The target is UPF0102 protein A2Z18_04370, from Bacteria.

Target sequence: MAAASELGKRGYRIIGSNYRCRSGEIDLIARDGDTLVFVEVRCKRTADYGTPAESITQAKQQKLAATAQHYLIEHGLEDVDCRFDVAEVSPANGGLAVHVIRDAFSV

Starting binder sequence: MNEKEKEKLSKEFKEYLEKEYKKLGYKANFDELQKIYLKFVEENDLDPKQKKLLWKAYVKFLKKIQ

The predicted pose of the binder on its target:
Amino acid sequence: MAAASELGKRGYRIIGSNYRCRSGEIDLIARDGDTLVFVEVRCKRTADYGTPAESITQAKQQKLAATAQHYLIEHGLEDVDCRFDVAEVSPANGGLAVHVIRDAFSV
Amino acid sequence: MNEKEKEKLSKEFKEYLEKEYKKLGYKANFDELQKIYLKFVEENDLDPKQKKLLWKAYVKFLKKIQ
């Protein structure tokens, strides 16, 4: 909810959530203009001020890509530009902070 | 990357996919095909722009062979 709300404030249009297939799962699927965005939502263990989560592991990236391709084929969206974003949710004063890393990795 | 280089890379990749798919007898699941895709990416040391270009072509290929 916090990540979806923050993405909405940033102009993303959420079109799906918790998409699952044999290859894995994707937390959020959104449109950012004409771009289809697959979003991984992560919780930080601590409220680090430094760099956002350094990277999604290569294995996780490959699972996300495989899952995204199932989605694209299922919905006839194979010709649409895509990207992968990360939304990091962390503790903040009295609530949650969401940091969005656009175009976090490519496959 | 100029448009000629993009077209050459796309053509090389599509020919590679067809060749590998043929070796599998035109029967492969997405896990097998993903390994073939990732091998090409790694062996050609593709940068992020090249990867985005080819991943789109790869998804189109997957749709076509379904």

All structures and effects on binding described here are predicted by computation, not measured.

## Candidate 1

The substitution Q34->F, in the binder's second helix, is predicted to strengthen binding. Q34 hydrogen-bonds to the backbone of target Q62, whereas the phenyl ring lies along the target helix across Q62, A65, A66 and Q69. The small alanines probably leave a nonpolar patch that a ring covers well. Binder F30 also gains a backbone hydrogen bond to target Q69. This candidate becomes the parent.

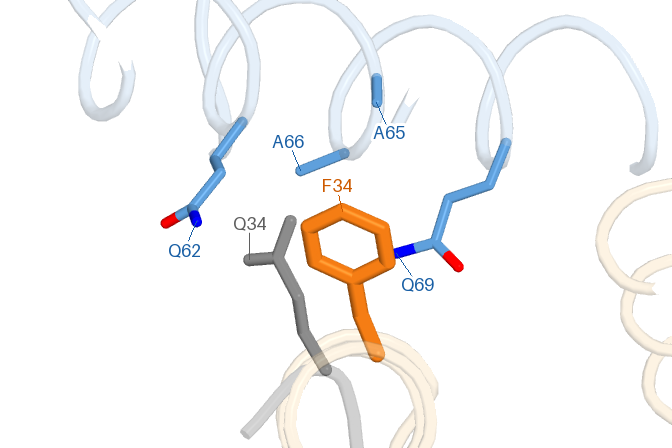
Q34->F beside target Q62, A65, A66 and Q69, with the old side chain in gray, the new one in orange and target residues in blue. Each close-up shows one of several predicted models, with close polar atoms joined by dashes; some don't hold up in repeat predictions, and the text doesn't count them.

## Candidate 2

With D31->M, computed binding goes down sharply. In the parent, this second-helix aspartate forms a salt bridge with target R22 and hydrogen bonds with S23 and H70. Methionine, uncharged and nonpolar, only grazes target S23 and A66, and binder F30 loses its bond to target Q69. The parent is retained.

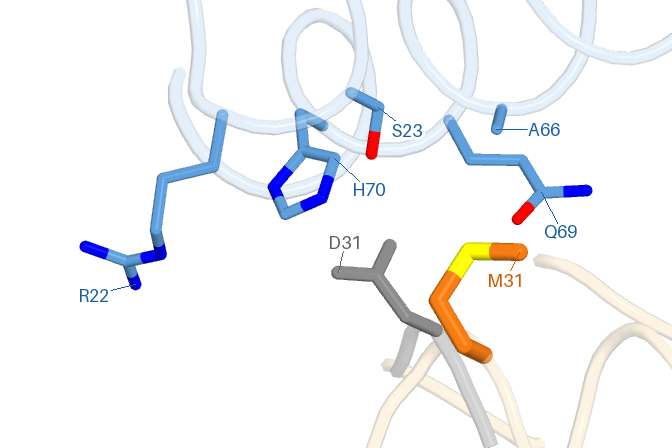
D31->M near target R22, S23 and H70.

## Candidate 3

D31->S gives a much poorer predicted binder. Serine keeps none of the aspartate's links to target R22, S23 and H70, and binder F30 and F34 both lose interactions with target Q69. Since a small polar residue fares badly as well, polarity alone seems insufficient, and the carboxylate's charge or reach may matter. D31 stays.

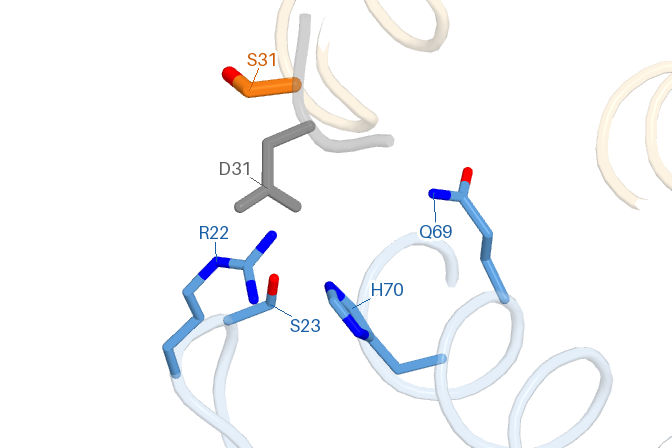
D31->S near target R22, S23 and H70.

## Candidate 4

Together, F34->T, K51->T and K56->H are predicted to weaken binding greatly. They remove the ring covering target A65 and A66, the lysine resting against S106 and V107, and the lysine paired with D79 and D81. The resulting binder cannot be placed reliably on the target, so its contacts are unknown and no single substitution can be blamed. All three are discarded.

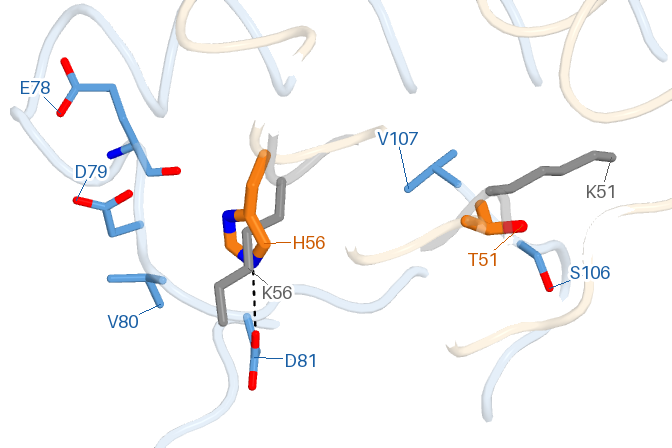
K56->H and K51->T with target D79, D81, S106 and V107.

## Candidate 5

Y37->K, in the second helix, is predicted to be harmful. Tyrosine both hydrogen-bonds to the backbone of target V107 and lies against that residue. Lysine preserves the bond but not the packing, which suggests that the ring's broad surface contributes. The parent keeps Y37.

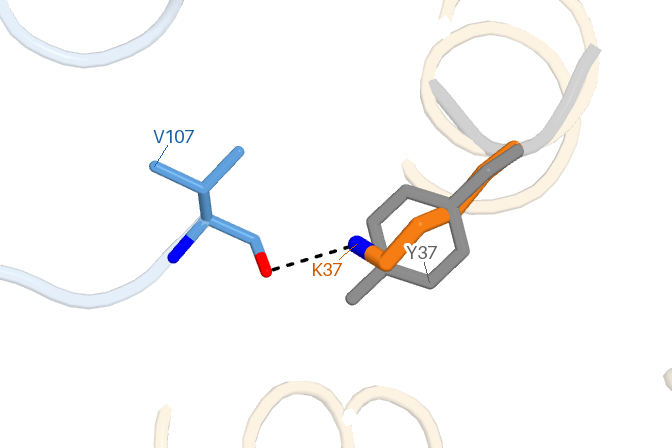
Y37->K beside target V107.

## Candidate 6

Combining L38->I, K60->F and L62->Y lowers computed binding substantially. I38 still meets target Q62. In the third helix, F60 gives up the lysine's salt bridge to target D79 and its contact with E78, while Y62 retains I73 but loses Q69. A phenyl ring is a poor chemical match for acidic neighbors, although the effects cannot be separated here. None is carried forward.

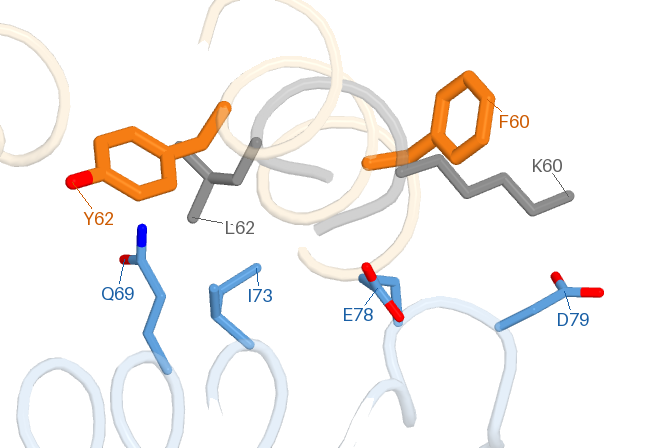
L62->Y and K60->F with target Q69, I73, E78 and D79.

## Candidate 7

L62->F alone is predicted to weaken binding. Like tyrosine, phenylalanine touches target I73 but loses the leucine's contact with Q69. In both candidates, binder F30 also parts from target I73 and loses its backbone bond to Q69. An aromatic ring at position 62 may therefore crowd a space that leucine fits. L62 is kept.

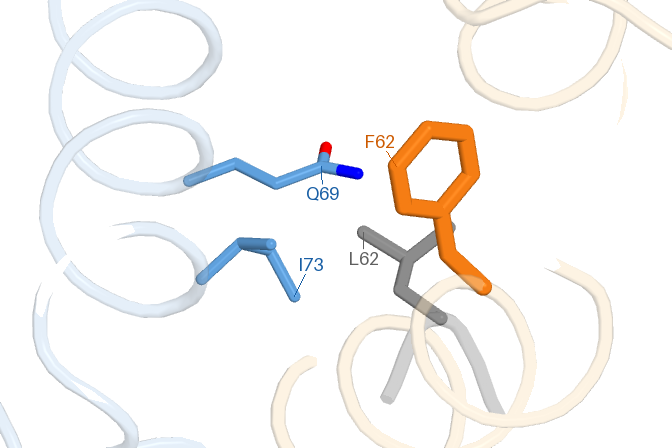
L62->F beside target Q69 and I73.

## Candidate 8

Computed binding goes up with W55->F, in the third helix. Tryptophan contacts target A65, Q69, L72 and V107, while phenylalanine keeps only Q69 and L72. The bond from binder F30 to target Q69 and the salt bridge from binder D31 to target R22 also disappear. The contacts do not explain the gain, though the smaller ring may sit more comfortably. This is the new parent.

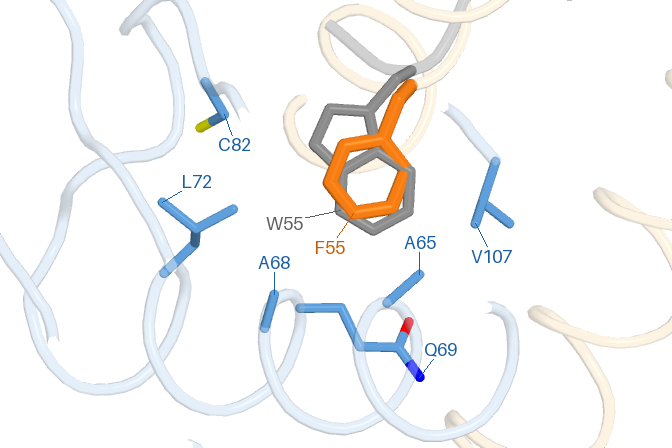
W55->F among target A65, Q69, L72 and V107.

## Candidate 9

L38->F is predicted to be very harmful. Leucine, in the second helix, rests against target Q62. Phenylalanine keeps that contact and extends to Q58, which also gains a hydrogen bond from binder E42. These additions do not account for the decline; possibly the ring is too bulky for the site. The parent is unchanged.

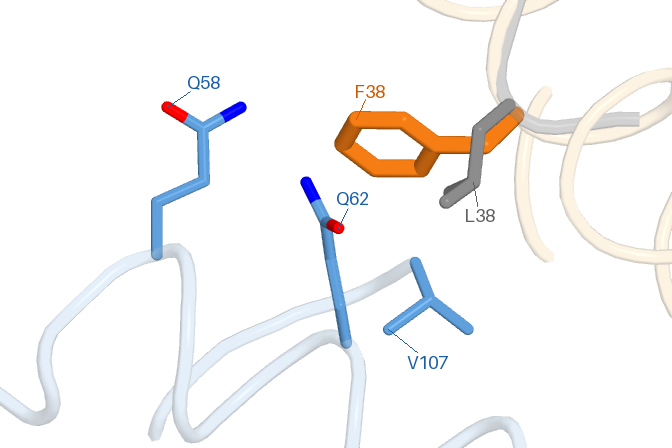
L38->F beside target Q58 and Q62.

## Candidate 10

The candidate carrying Y37->F, Y58->L and K60->R is a far poorer predicted binder. F37 stays against target V107 but lacks the hydroxyl that bonds to its backbone. L58 only brushes target Q69, where tyrosine supplies both packing and a hydrogen bond. R60 preserves the salt bridge to target D79. Loss of the tyrosine interactions is a plausible cause, but neither change is isolated. The set is dropped.

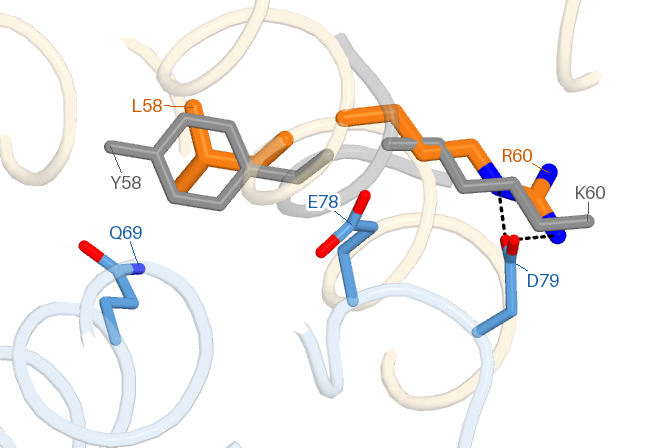
K60->R and Y58->L with target Q69, E78 and D79.

## Candidate 11

N2->T, P48->K and K63->M together leave computed binding about level. Position 2 is off the interface with either residue. P48 scarcely reaches target S106, whereas K48 meets D103, F105 and S106 and forms a salt bridge with D103. M63 extends the lysine's contact with target E78 to I73, G76 and L77. The broader interface brings no evident benefit, and the parent stands.

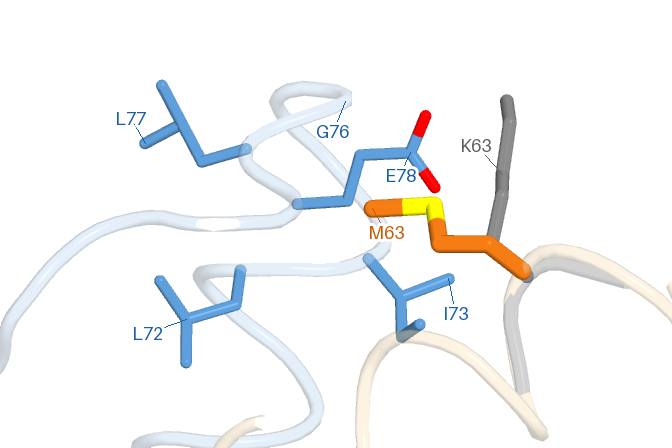
K63->M near target I73, G76, L77 and E78.

## Candidate 12

On its own, K60->R is predicted to be harmless, with no clear gain. Arginine keeps the positive charge, the salt bridge to target D79 and the contact with E78, so either basic residue appears to suit this acidic loop. The parent keeps its lysine.

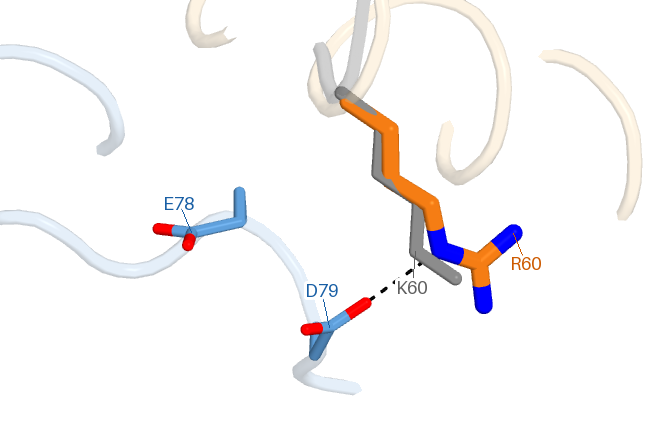
K60->R beside target E78 and D79.

## Candidate 13

V59->N, K60->R and K63->M, all in the third helix, are jointly predicted to strengthen binding. Valine touches target L72 and E78; asparagine keeps L72 and uses its amide to hydrogen-bond with Q69. R60 maintains the salt bridge to target D79, and M63 spreads across I73, G76, L77 and E78.

R60 alone, and M63 in other company, have little predicted effect. This points toward N59, but it is never tested singly and may depend on its partners. All three enter the parent.

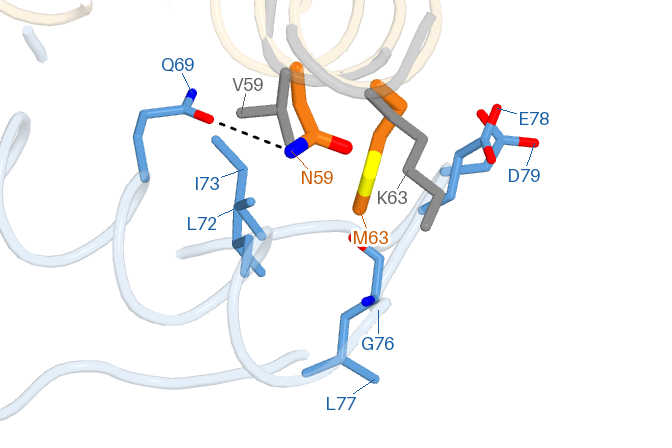
V59->N and K63->M with target Q69, L72, I73, G76, L77 and E78.

## Candidate 14

Q66->Y, at the binder's C-terminus, makes little difference to computed binding. Tyrosine settles against target I73, which glutamine only skims, while binder M63 loses contact with target L77. A chain end may be too mobile for the added packing to count. It is not adopted.

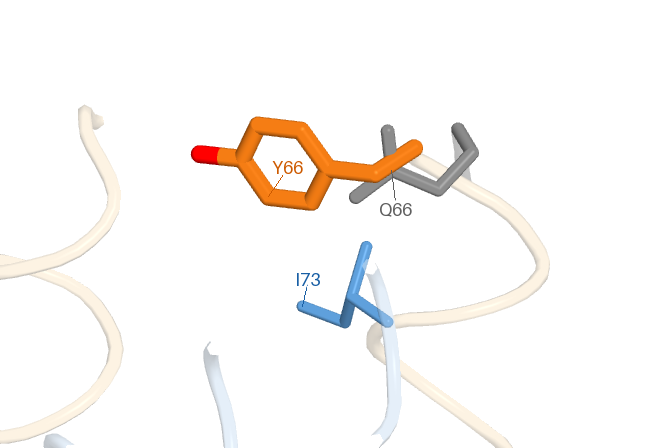
Q66->Y beside target I73.

## Candidate 15

E43->D is predicted to be neutral. Neither acidic residue engages the target from this second-helix position, and the shorter side chain keeps the same charge. Binder D31 regains its salt bridge to target R22 and binder M63 loses target L77, without an evident net effect. E43 remains.

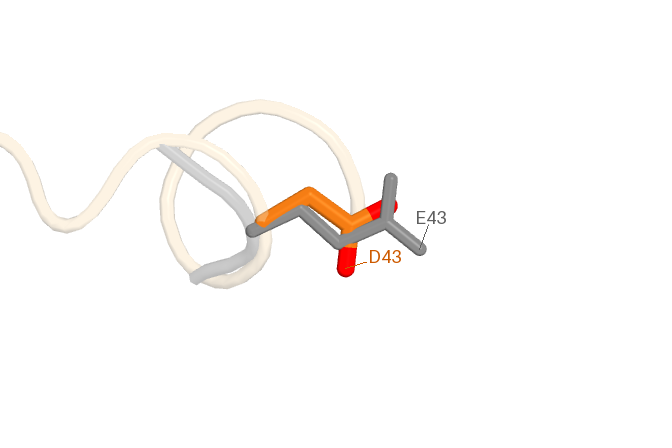
E43->D, with no target residue close enough to be drawn.

## Candidate 16

Computed binding falls steeply with F55->I. In the current parent, F55 contacts target A65, Q69, C82 and F84, and its backbone hydrogen-bonds to Q69. Isoleucine retains only the packing against Q69. Given the tryptophan result, the site seems to favor a medium-sized flat ring over either a larger ring or a short branched chain. F55 is retained.

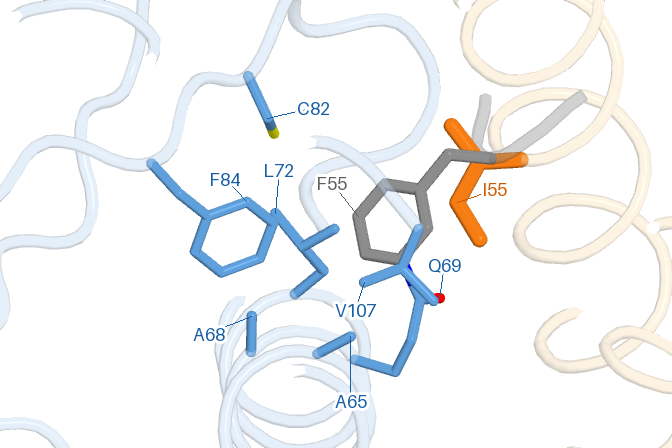
F55->I among target A65, Q69, C82 and F84.

## Candidate 17

Q66->F is predicted to be neither helpful nor harmful. Like tyrosine, it turns a glancing contact with target I73 into closer packing, again suggesting that a ring at the binder's terminus adds little. The parent keeps Q66.

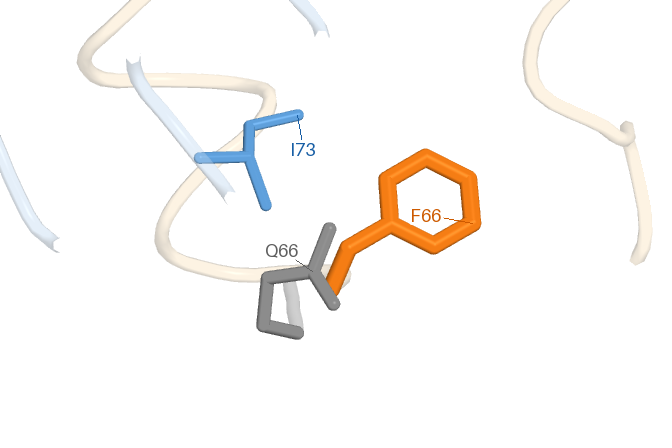
Q66->F beside target I73.

## Final design and target preferences

Candidate 13 is the best design overall and a far better predicted binder than the start, with a confidently modelled interface. It carries Q34->F, W55->F, V59->N, K60->R and K63->M.

Final binder sequence: MNEKEKEKLSKEFKEYLEKEYKKLGYKANFDELFKIYLKFVEENDLDPKQKKLLFKAYNRFLMKIQ

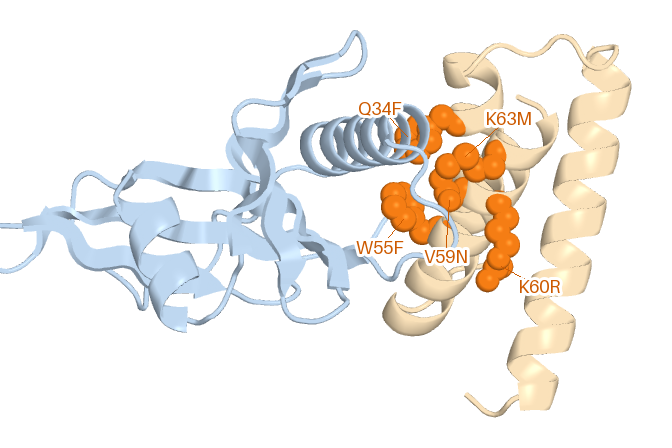
The final complex, with the target in pale blue, the binder in pale orange and side chains that differ from the start as orange spheres.

The predictions favor nonpolar coverage of the target helix from Q62 to I73. Phenylalanine suits binder position 34, over target A65 and A66, and position 55, where it also reaches C82 and F84. Binder F30, never varied, lies along the same helix, and leucine is preferred to phenylalanine at positions 38 and 62. Target Q69 is a focal point, met by binder F30, F55, Y58, N59 and L62, with the asparagine offering a side-chain hydrogen bond.

Around this core, the modelled interface pairs basic binder residues 52, 56 and 60 with target D103, D81 and D79. Binder M63 covers target I73 and the adjoining loop, while binder Y37 supplies both a ring and a hydrogen bond to target V107. Aspartate is favored at binder position 31, although its contacts come and go and do not persist in the final model.

The predictions argue against methionine or serine at binder position 31, lysine at 37, aromatic bulk at 38 or 62, and isoleucine at 55. They give little reason to add contacts for their own sake, particularly at the binder's C-terminus.